# Side-chain swaps in a minibinder against a Streptomyces carrier protein

The starting design is a 78-residue minibinder that lays its second and third helices against a carrier domain-containing protein from Streptomyces. Every structure and binding outcome described here is computed, not measured.

Target: MTSPVQTVREFILGRNPQLGQVPDDLDLIDSRAINSLAFVEFIFLLEEITGEAIDPEDVNLDDFRTVKAIEARFFEQKAAR

Starting design: SEKYEKIIIQLKRLLRKVKRLAKKNGGKNKKIKFLLKLLEKGLEEAIEEVKENPDNGPFVYEIVDKIERFIDRIEQLQ

This is the structural model for those sequences.
């Protein structure tokens, strides 16, 4: 029962147990739910989930600001190849 | 002890490479500049964490290869 979005939430919760849950509109950057080291690990997590390499040239900070943005950028624009 | 010293050596090697790439980029590609800044800060934090809490070394070691591959991808773009 684990969707890609739920996997992302669990990663965030594991590093921020004080949150209890991760709303889709929580600003992960301003709340500091993702710090610099976690961000590097998060990029690799997204590669594992999508099965596609993330090109550093395609990375935009706003794509990671909320769970909703992450879903729209990485999970709804699926590249089946 | 010797394992953690090797981890710190690897992290410092990666940090030096990130700093060199940031200098080579010179701010021309703003996305690459931002990514290199995040990697620099993340590597500095990782080095300090291993020094203060050596038991965290295996966790940091596990991500070294992933960080190096990401750095290599950035290098190829420059």
């Amino acid at each position: 029962m684990t969707s890609p979005v739920q996997t992302v939430r669990e990663f965030i919760l594991g590093r921020n147990p004080q949150l209890g849950q991760v709303p889709d509109d929580l600003d992960l950057i301003d709340s500091r739910a993702i710090n610099s080291l976690a961000f590097v690990e998060f990029i690799f997590l997204l590669e594992e989930i999508t099965g596609e390499a993330i090109d550093p040239e395609d990375v935009n900070l706003d794509d990671f600001r909320t769970v909703k943005a992450i879903e729209a950028r990485f999970f709804e624009q699926k590249a089946a190849r | 002890s010797e394992k953690y010293e090797k981890i710190i050596i690897q992290l410092k090697r990666l940090l030096r490479k990130v700093k060199r790439l940031a200098k080579k980029n010179g701010g021309k590609n703003k996305k690459i500049k931002f990514l290199l800044k995040l990697l620099e800060k993340g590597l500095e934090e990782a080095i300090e964490e291993v020094k203060e809490n050596p038991d965290n070394g295996p966790f940091v070691y596990e991500i070294v290869d992933k960080i190096e591959r990401f750095i290599d991808r950035i290098e190829q773009l420059q």

Binder helix 2 runs from target Leu61 and Pro56 toward Phe39 and Ser36. Helix 3 covers target Leu37, Val40, Phe44 and Pro56, and its Arg73 forms a salt bridge with target Glu47. All swaps are in the binder.

## Trial 1: valine in place of Ile63

Q: What does a shorter branched side chain do on helix 3?

A: Predicted affinity hardly moves, and the swap is dropped. Valine meets target Leu37 and Glu41 just as isoleucine does, so the extra carbon seems dispensable.

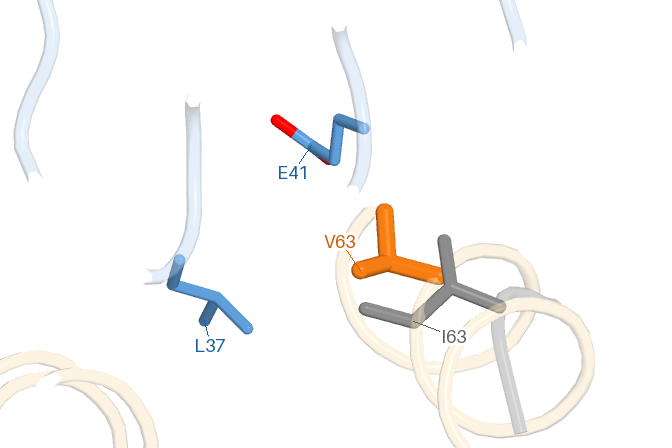
Valine (new, orange) in place of Ile63 (old, gray), with target Leu37 and Glu41 (blue). The close-ups each come from a single predicted structure, whose polar contacts are dashed; the text counts only contacts that most of the models share.

## Trial 2: methionine in place of Leu39, glutamate in place of Lys66, valine in place of Arg73

Q: What follows when helix 2 gains a flexible side chain and helix 3 becomes less positive?

A: Predicted affinity falls, and the swaps are discarded. Beforehand, binder Leu39 touches target Val40, Lys66 lies against target Phe44, and Arg73 pairs with target Glu47. The variant cannot be placed reliably, so losing that salt bridge is only one possible cause.

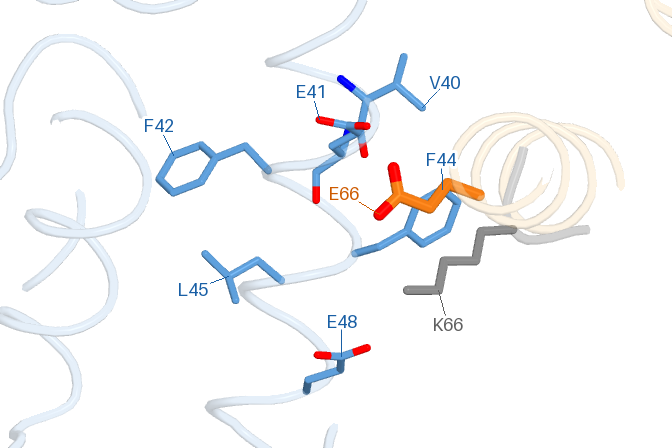
Glutamate in place of Lys66, overlaid on the earlier pose, with target Glu41, Phe44 and Glu48.

## Trial 3: tyrosine in place of Leu35 and Leu38, lysine in place of Arg73

Q: How do aromatic rings on helix 2 fare alongside a different positive residue on helix 3?

A: The prediction is about level, so the starting design stays. The binder shifts: its residue 35 leaves target Pro56 and Val59 for Phe44, while Tyr38 keeps target Phe39 and adds Val40. Lys73 finds no lasting partner, and binder Leu39 and Lys41 lose their contacts. New interactions may compensate, including a hydrogen bond from binder Glu45 to the backbone of target Ser36.

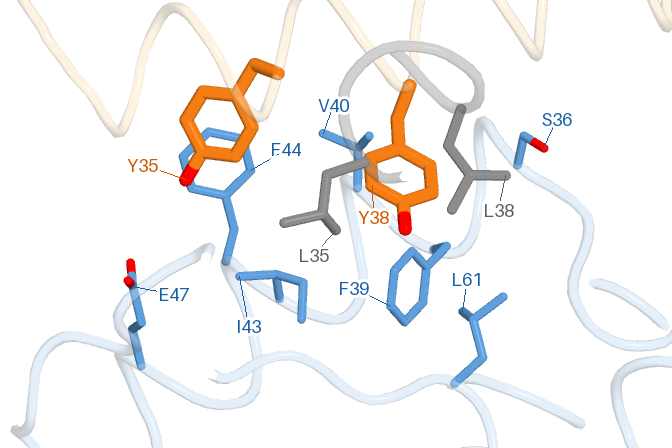
Tyrosine in place of Leu35 and Leu38, with target Phe39, Val40 and Phe44.

## Trial 4: leucine in place of Phe34

Q: What happens when a ring on helix 2 gives way to an aliphatic side chain?

A: Predicted affinity rises, making this the best design so far. Both residues rest on target Leu61, but the smaller leucine may fit it more comfortably. Elsewhere, binder Arg69 reaches target Phe44, and binder Lys41 leaves target Ser36.

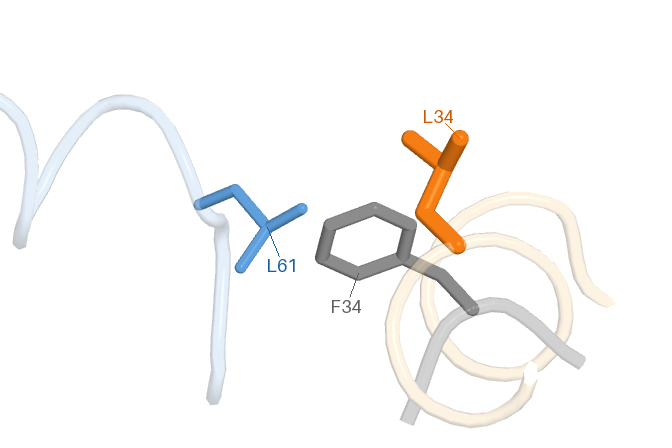
Leucine in place of Phe34, with target Leu61.

## Trial 5: methionine in place of Leu77

Q: Does a longer side chain matter at the end of helix 3?

A: It makes little difference to the prediction, and leucine stays. Either hydrophobic residue covers target Pro56 and Glu57.

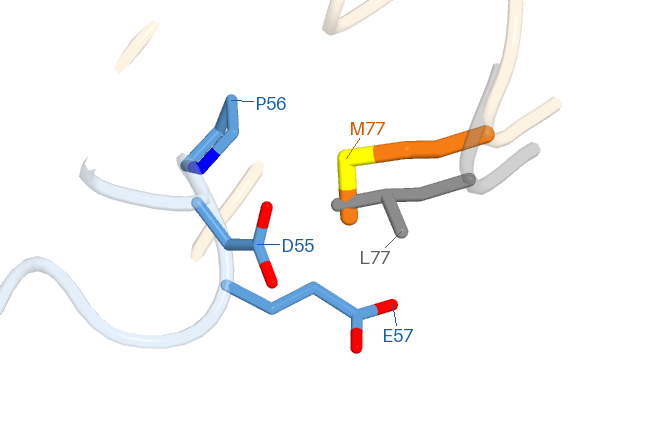
Methionine in place of Leu77, with target Asp55, Pro56 and Glu57.

## Trial 6: tyrosine in place of Phe59

Q: What does an added hydroxyl do early in helix 3?

A: Predicted affinity holds roughly steady, and the swap is set aside. Phenylalanine only grazes target Arg15 and Glu41, and tyrosine makes no consistent contact here.

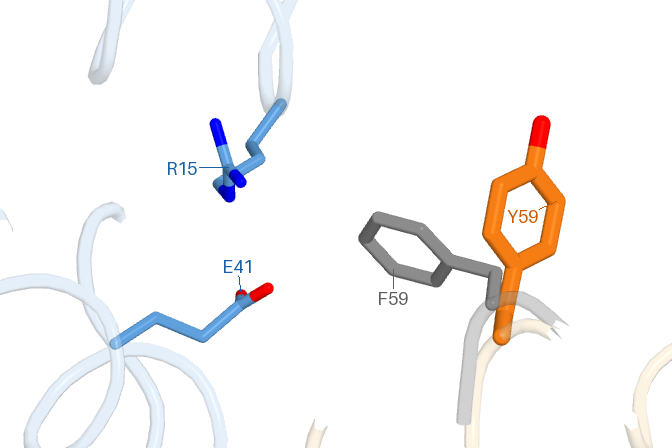
Tyrosine in place of Phe59, with target Arg15 and Glu41.

## Trial 7: arginine in place of Leu35, methionine in place of Leu39

Q: How does helix 2 respond to longer side chains, one of them charged?

A: The variant comes out far behind in the prediction and is dropped. Binder Leu35 normally sits on target Pro56 and Val59, and Leu39 on target Val40. A charge probably suits that nonpolar surface poorly, but the new binding arrangement is uncertain and neither swap is tested alone.

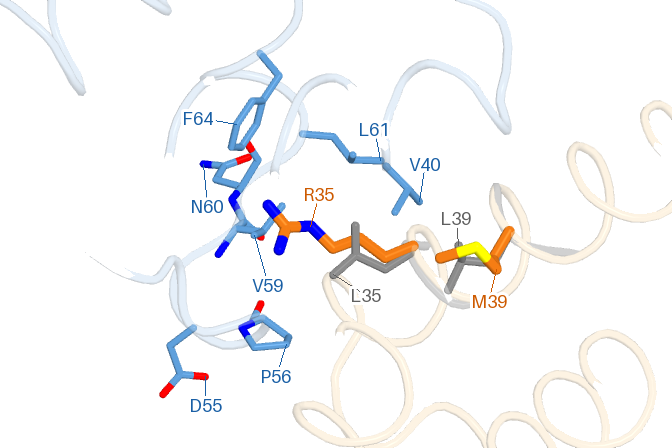
Arginine in place of Leu35 and methionine in place of Leu39, overlaid on the earlier pose, with target Val40, Pro56 and Val59.

## Trial 8: isoleucine in place of Leu38, alanine in place of Gly42

Q: What comes of moving a branch and adding a methyl group on helix 2?

A: The pair comes out ahead in the prediction and is carried forward. Ile38 keeps leucine's contacts with target Ser36 and Phe39, while Ala42 settles against target Ser36 and Leu37, which glycine scarcely reaches. Binder Glu45 now touches target Asn35 and hydrogen-bonds to the Ser36 backbone, though binder Ile32 and Phe70 lose some packing. Alanine may fill a gap and steady the helix, but either swap could be responsible.

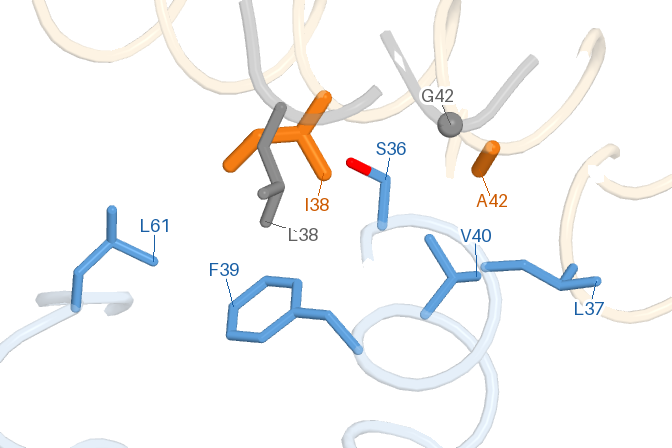
Isoleucine in place of Leu38 and alanine in place of Gly42, with target Ser36, Leu37 and Phe39.

## Trial 9: leucine in place of Lys31, alanine in place of Ile38, aspartate in place of Arg69

Q: What if both helices lose positive charge and position 38 shrinks?

A: Predicted affinity falls steeply, and nothing is kept. In the best design so far, Lys31 hydrogen-bonds to the target backbone at Glu57 and Val59, Ile38 meets target Ser36 and Phe39, and Arg69 leans on target Phe44. Each swap could remove useful contacts, but no dependable model of the complex emerges to show which.

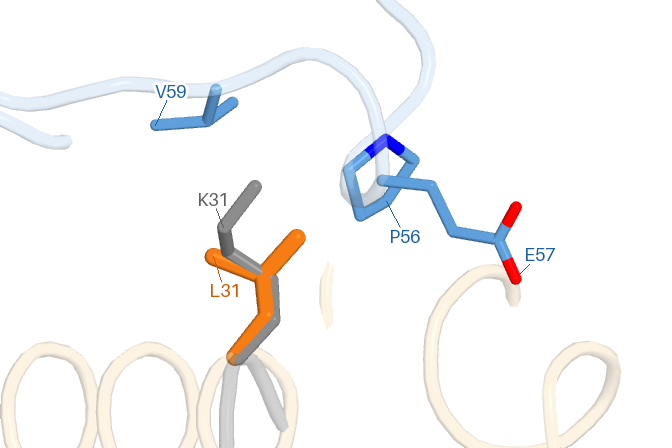
Leucine in place of Lys31, overlaid on the earlier pose, with target Pro56, Glu57 and Val59.

## Trial 10: tryptophan in place of Ala42, tyrosine in place of Phe59, alanine in place of Lys66

Q: How does more bulk on helix 2 combine with a hydroxyl and a trimmed side chain on helix 3?

A: This combination lands far behind in the prediction and is discarded. Trp42 contacts target Leu37 and Val40 and hydrogen-bonds to the Leu37 backbone, Tyr59 meets target Glu41, and Ala66 still touches target Phe44. However, binder Glu45 loses its hold on target Asn35 and Ser36, perhaps crowded out by the large ring.

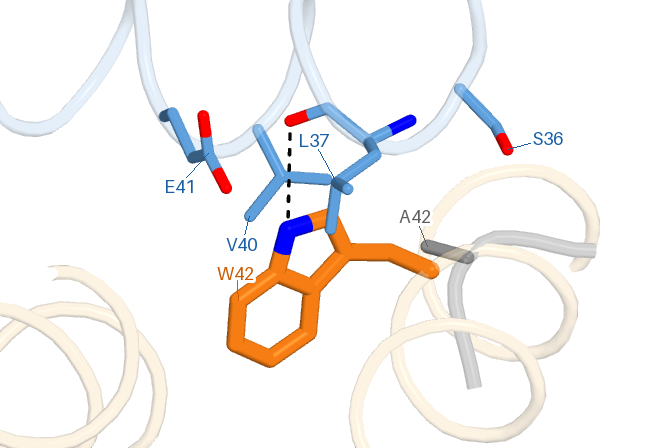
Tryptophan in place of Ala42, with target Ser36, Leu37, Val40 and Glu41.

## Trial 11: methionine in place of Leu34, tyrosine in place of Phe59

Q: What happens when the helix 3 tyrosine accompanies an unbranched residue on helix 2?

A: Predicted affinity rises, and both swaps are kept. Met34 stays on target Leu61, while Tyr59 hydrogen-bonds to target Glu41, which phenylalanine only brushes. Since tyrosine alone changes little in trial 6, the gain may come from methionine's adaptable shape or from tyrosine in its new setting.

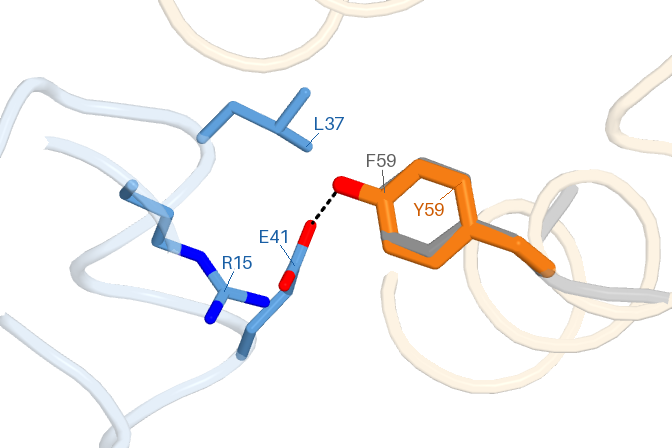
Tyrosine in place of Phe59, with target Arg15, Leu37 and Glu41.

## Trial 12: phenylalanine in place of Lys31, tyrosine in place of Phe70

Q: What do a new ring on helix 2 and a hydroxyl on helix 3 bring?

A: They bring a large fall in predicted affinity and are dropped. Phe31 spreads over target Pro56, Val59, Asn60, Leu61 and Phe64, but cannot make lysine's hydrogen bonds to Asn60 and the Val59 backbone. Tyr70 keeps target Phe44 and Pro56 and adds Ile43, while binder Leu35, Glu45 and Ala46 lose contacts. Packing may be a poor substitute for those bonds, although tyrosine could also contribute to the fall.

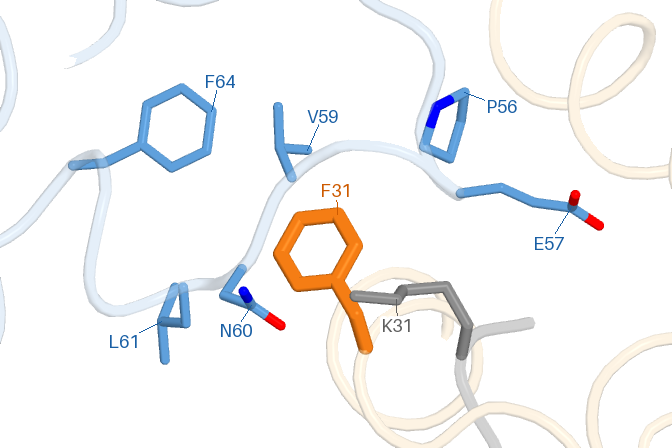
Phenylalanine in place of Lys31, with target Pro56, Val59, Asn60, Leu61 and Phe64.

## Trial 13: aspartate in place of Lys31, tyrosine in place of Arg73

Q: What results from reversing a charge on helix 2 and trading one for a ring on helix 3?

A: The design comes out far behind in the prediction, so neither swap stays. The short Asp31 hardly reaches target Asn60 and Leu61, and lysine's hydrogen bonds disappear. Tyr73 rests on target Pro56 and Glu57, without arginine's salt bridge to Glu47 or hydrogen bond to the Ile54 backbone. Both polar losses plausibly matter on this acidic target.

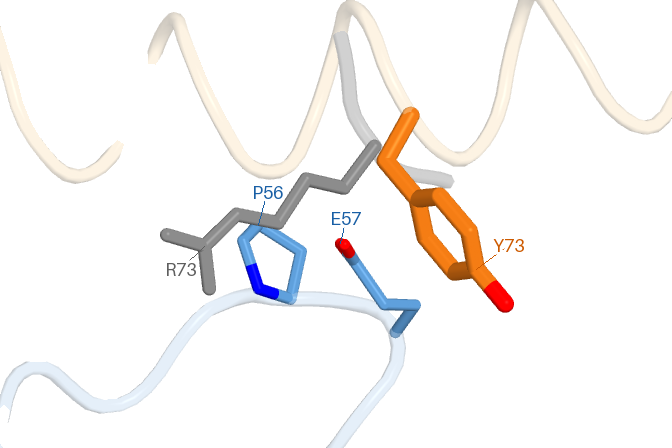
Tyrosine in place of Arg73, with the old binder overlaid on the new pose, beside target Pro56 and Glu57.

## Trial 14: serine in place of Glu45, isoleucine in place of Arg73

Q: How does a shorter, uncharged residue on each helix fare?

A: Predicted affinity falls sharply, and the best design so far stands. Binder Glu45 hydrogen-bonds to target Asn35 and the backbone of Ser36 and Leu37, whereas serine merely touches Leu37. Ile73 keeps target Pro56 but gives up Phe44, Glu47 and Ile54. Lost polar bonds are the likely cause, though the swaps' shares are unknown.

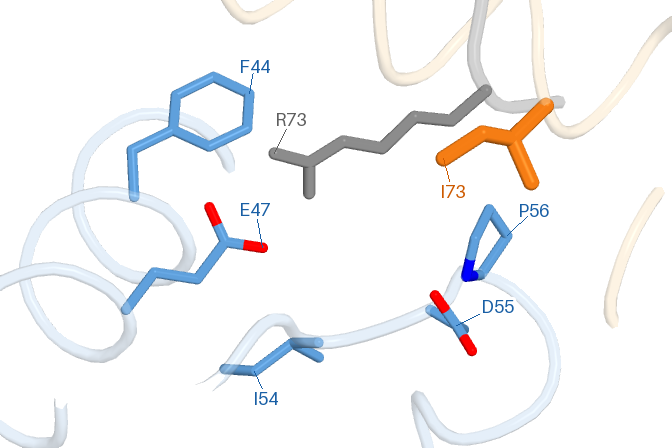
Isoleucine in place of Arg73, with target Phe44, Glu47, Ile54 and Pro56.

## Trial 15: lysine in place of Arg69, valine in place of Ile74, methionine in place of Leu77

Q: What do conservative swaps along helix 3 add up to?

A: Together they come out ahead in the prediction and are adopted. Lys69 stays on target Phe44, Val74 draws back from target Pro56, and Met77 covers Pro56 as well as Glu57. Binder Ile63 also gains target Leu37. Methionine, neutral alone in trial 5, may take up room that valine frees, but no single swap can be credited.

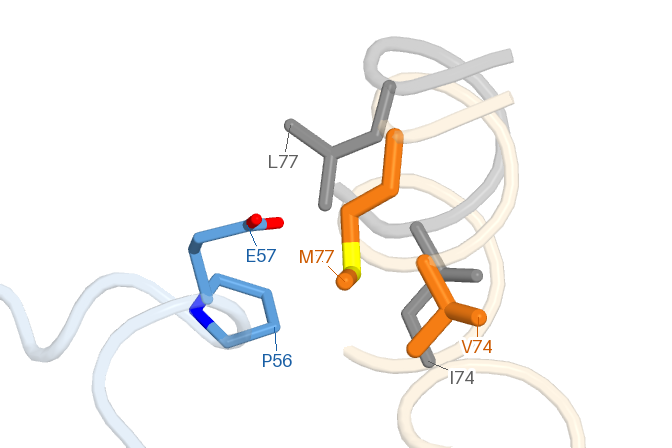
Methionine in place of Leu77 and valine in place of Ile74, with target Pro56 and Glu57.

## Trial 16: threonine in place of Ile38

Q: What does a smaller, polar side chain do in the middle of helix 2?

A: Predicted affinity falls a long way, and isoleucine stays. Threonine keeps target Phe39 but loses Ser36. Binder Lys69 also leaves target Phe44, while Val74 gains target Pro56. The site probably needs more nonpolar bulk than threonine offers.

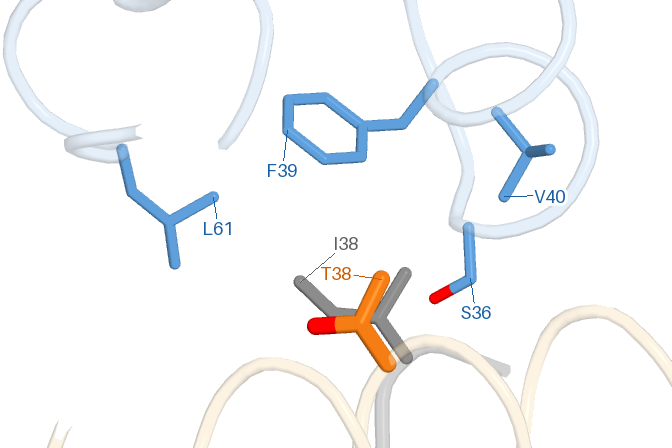
Threonine in place of Ile38, with target Ser36, Phe39, Val40 and Leu61.

## The final design

The best design overall combines the swaps of trials 4, 8, 11 and 15. It comes out far ahead of the start in the prediction, with a confidently modelled interface.

Final design: SEKYEKIIIQLKRLLRKVKRLAKKNGGKNKKIKMLLKILEKALEEAIEEVKENPDNGPYVYEIVDKIEKFIDRVEQMQ

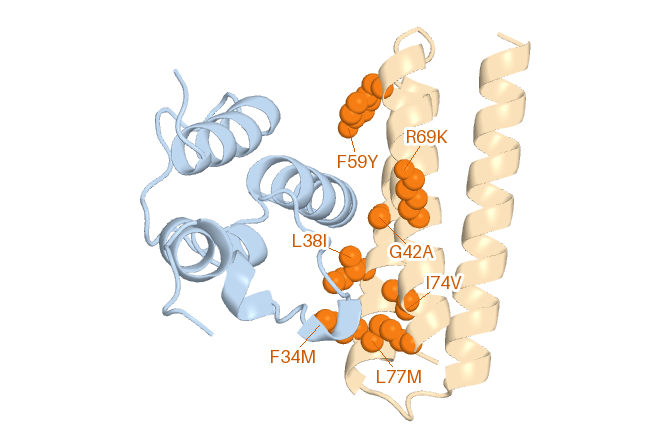
The final complex, with the target pale blue, the binder pale orange and side chains that differ from the start as orange spheres.

## What this target wants from a binder

The predictions favor a nonpolar strip on binder helix 2: Met34 against target Leu61, Leu35 against target Pro56 and Val59, Ile38 against target Phe39, and a small Ala42 beside target Ser36 and Leu37. On helix 3, binder Phe70, Lys66 and Lys69 lay their ring or carbon chains on target Phe44, and Met77 covers target Pro56.

They also favor long hydrogen-bonding side chains around that core. Binder Lys31 reaches the target loop at Val59 and Asn60, Glu45 holds target Asn35 through Leu37, Tyr59 meets target Glu41, and Arg73 pairs with target Glu47. Support for these comes from combined swaps, and the shifted pose of trial 3 manages without the salt bridge.

The clearest thing to avoid is a small polar residue at binder position 38. Less certainly, the predictions disfavor a charge at 35, a bulky ring at 42, a short side chain at 45, and the loss of the positive residue at 31 or 73.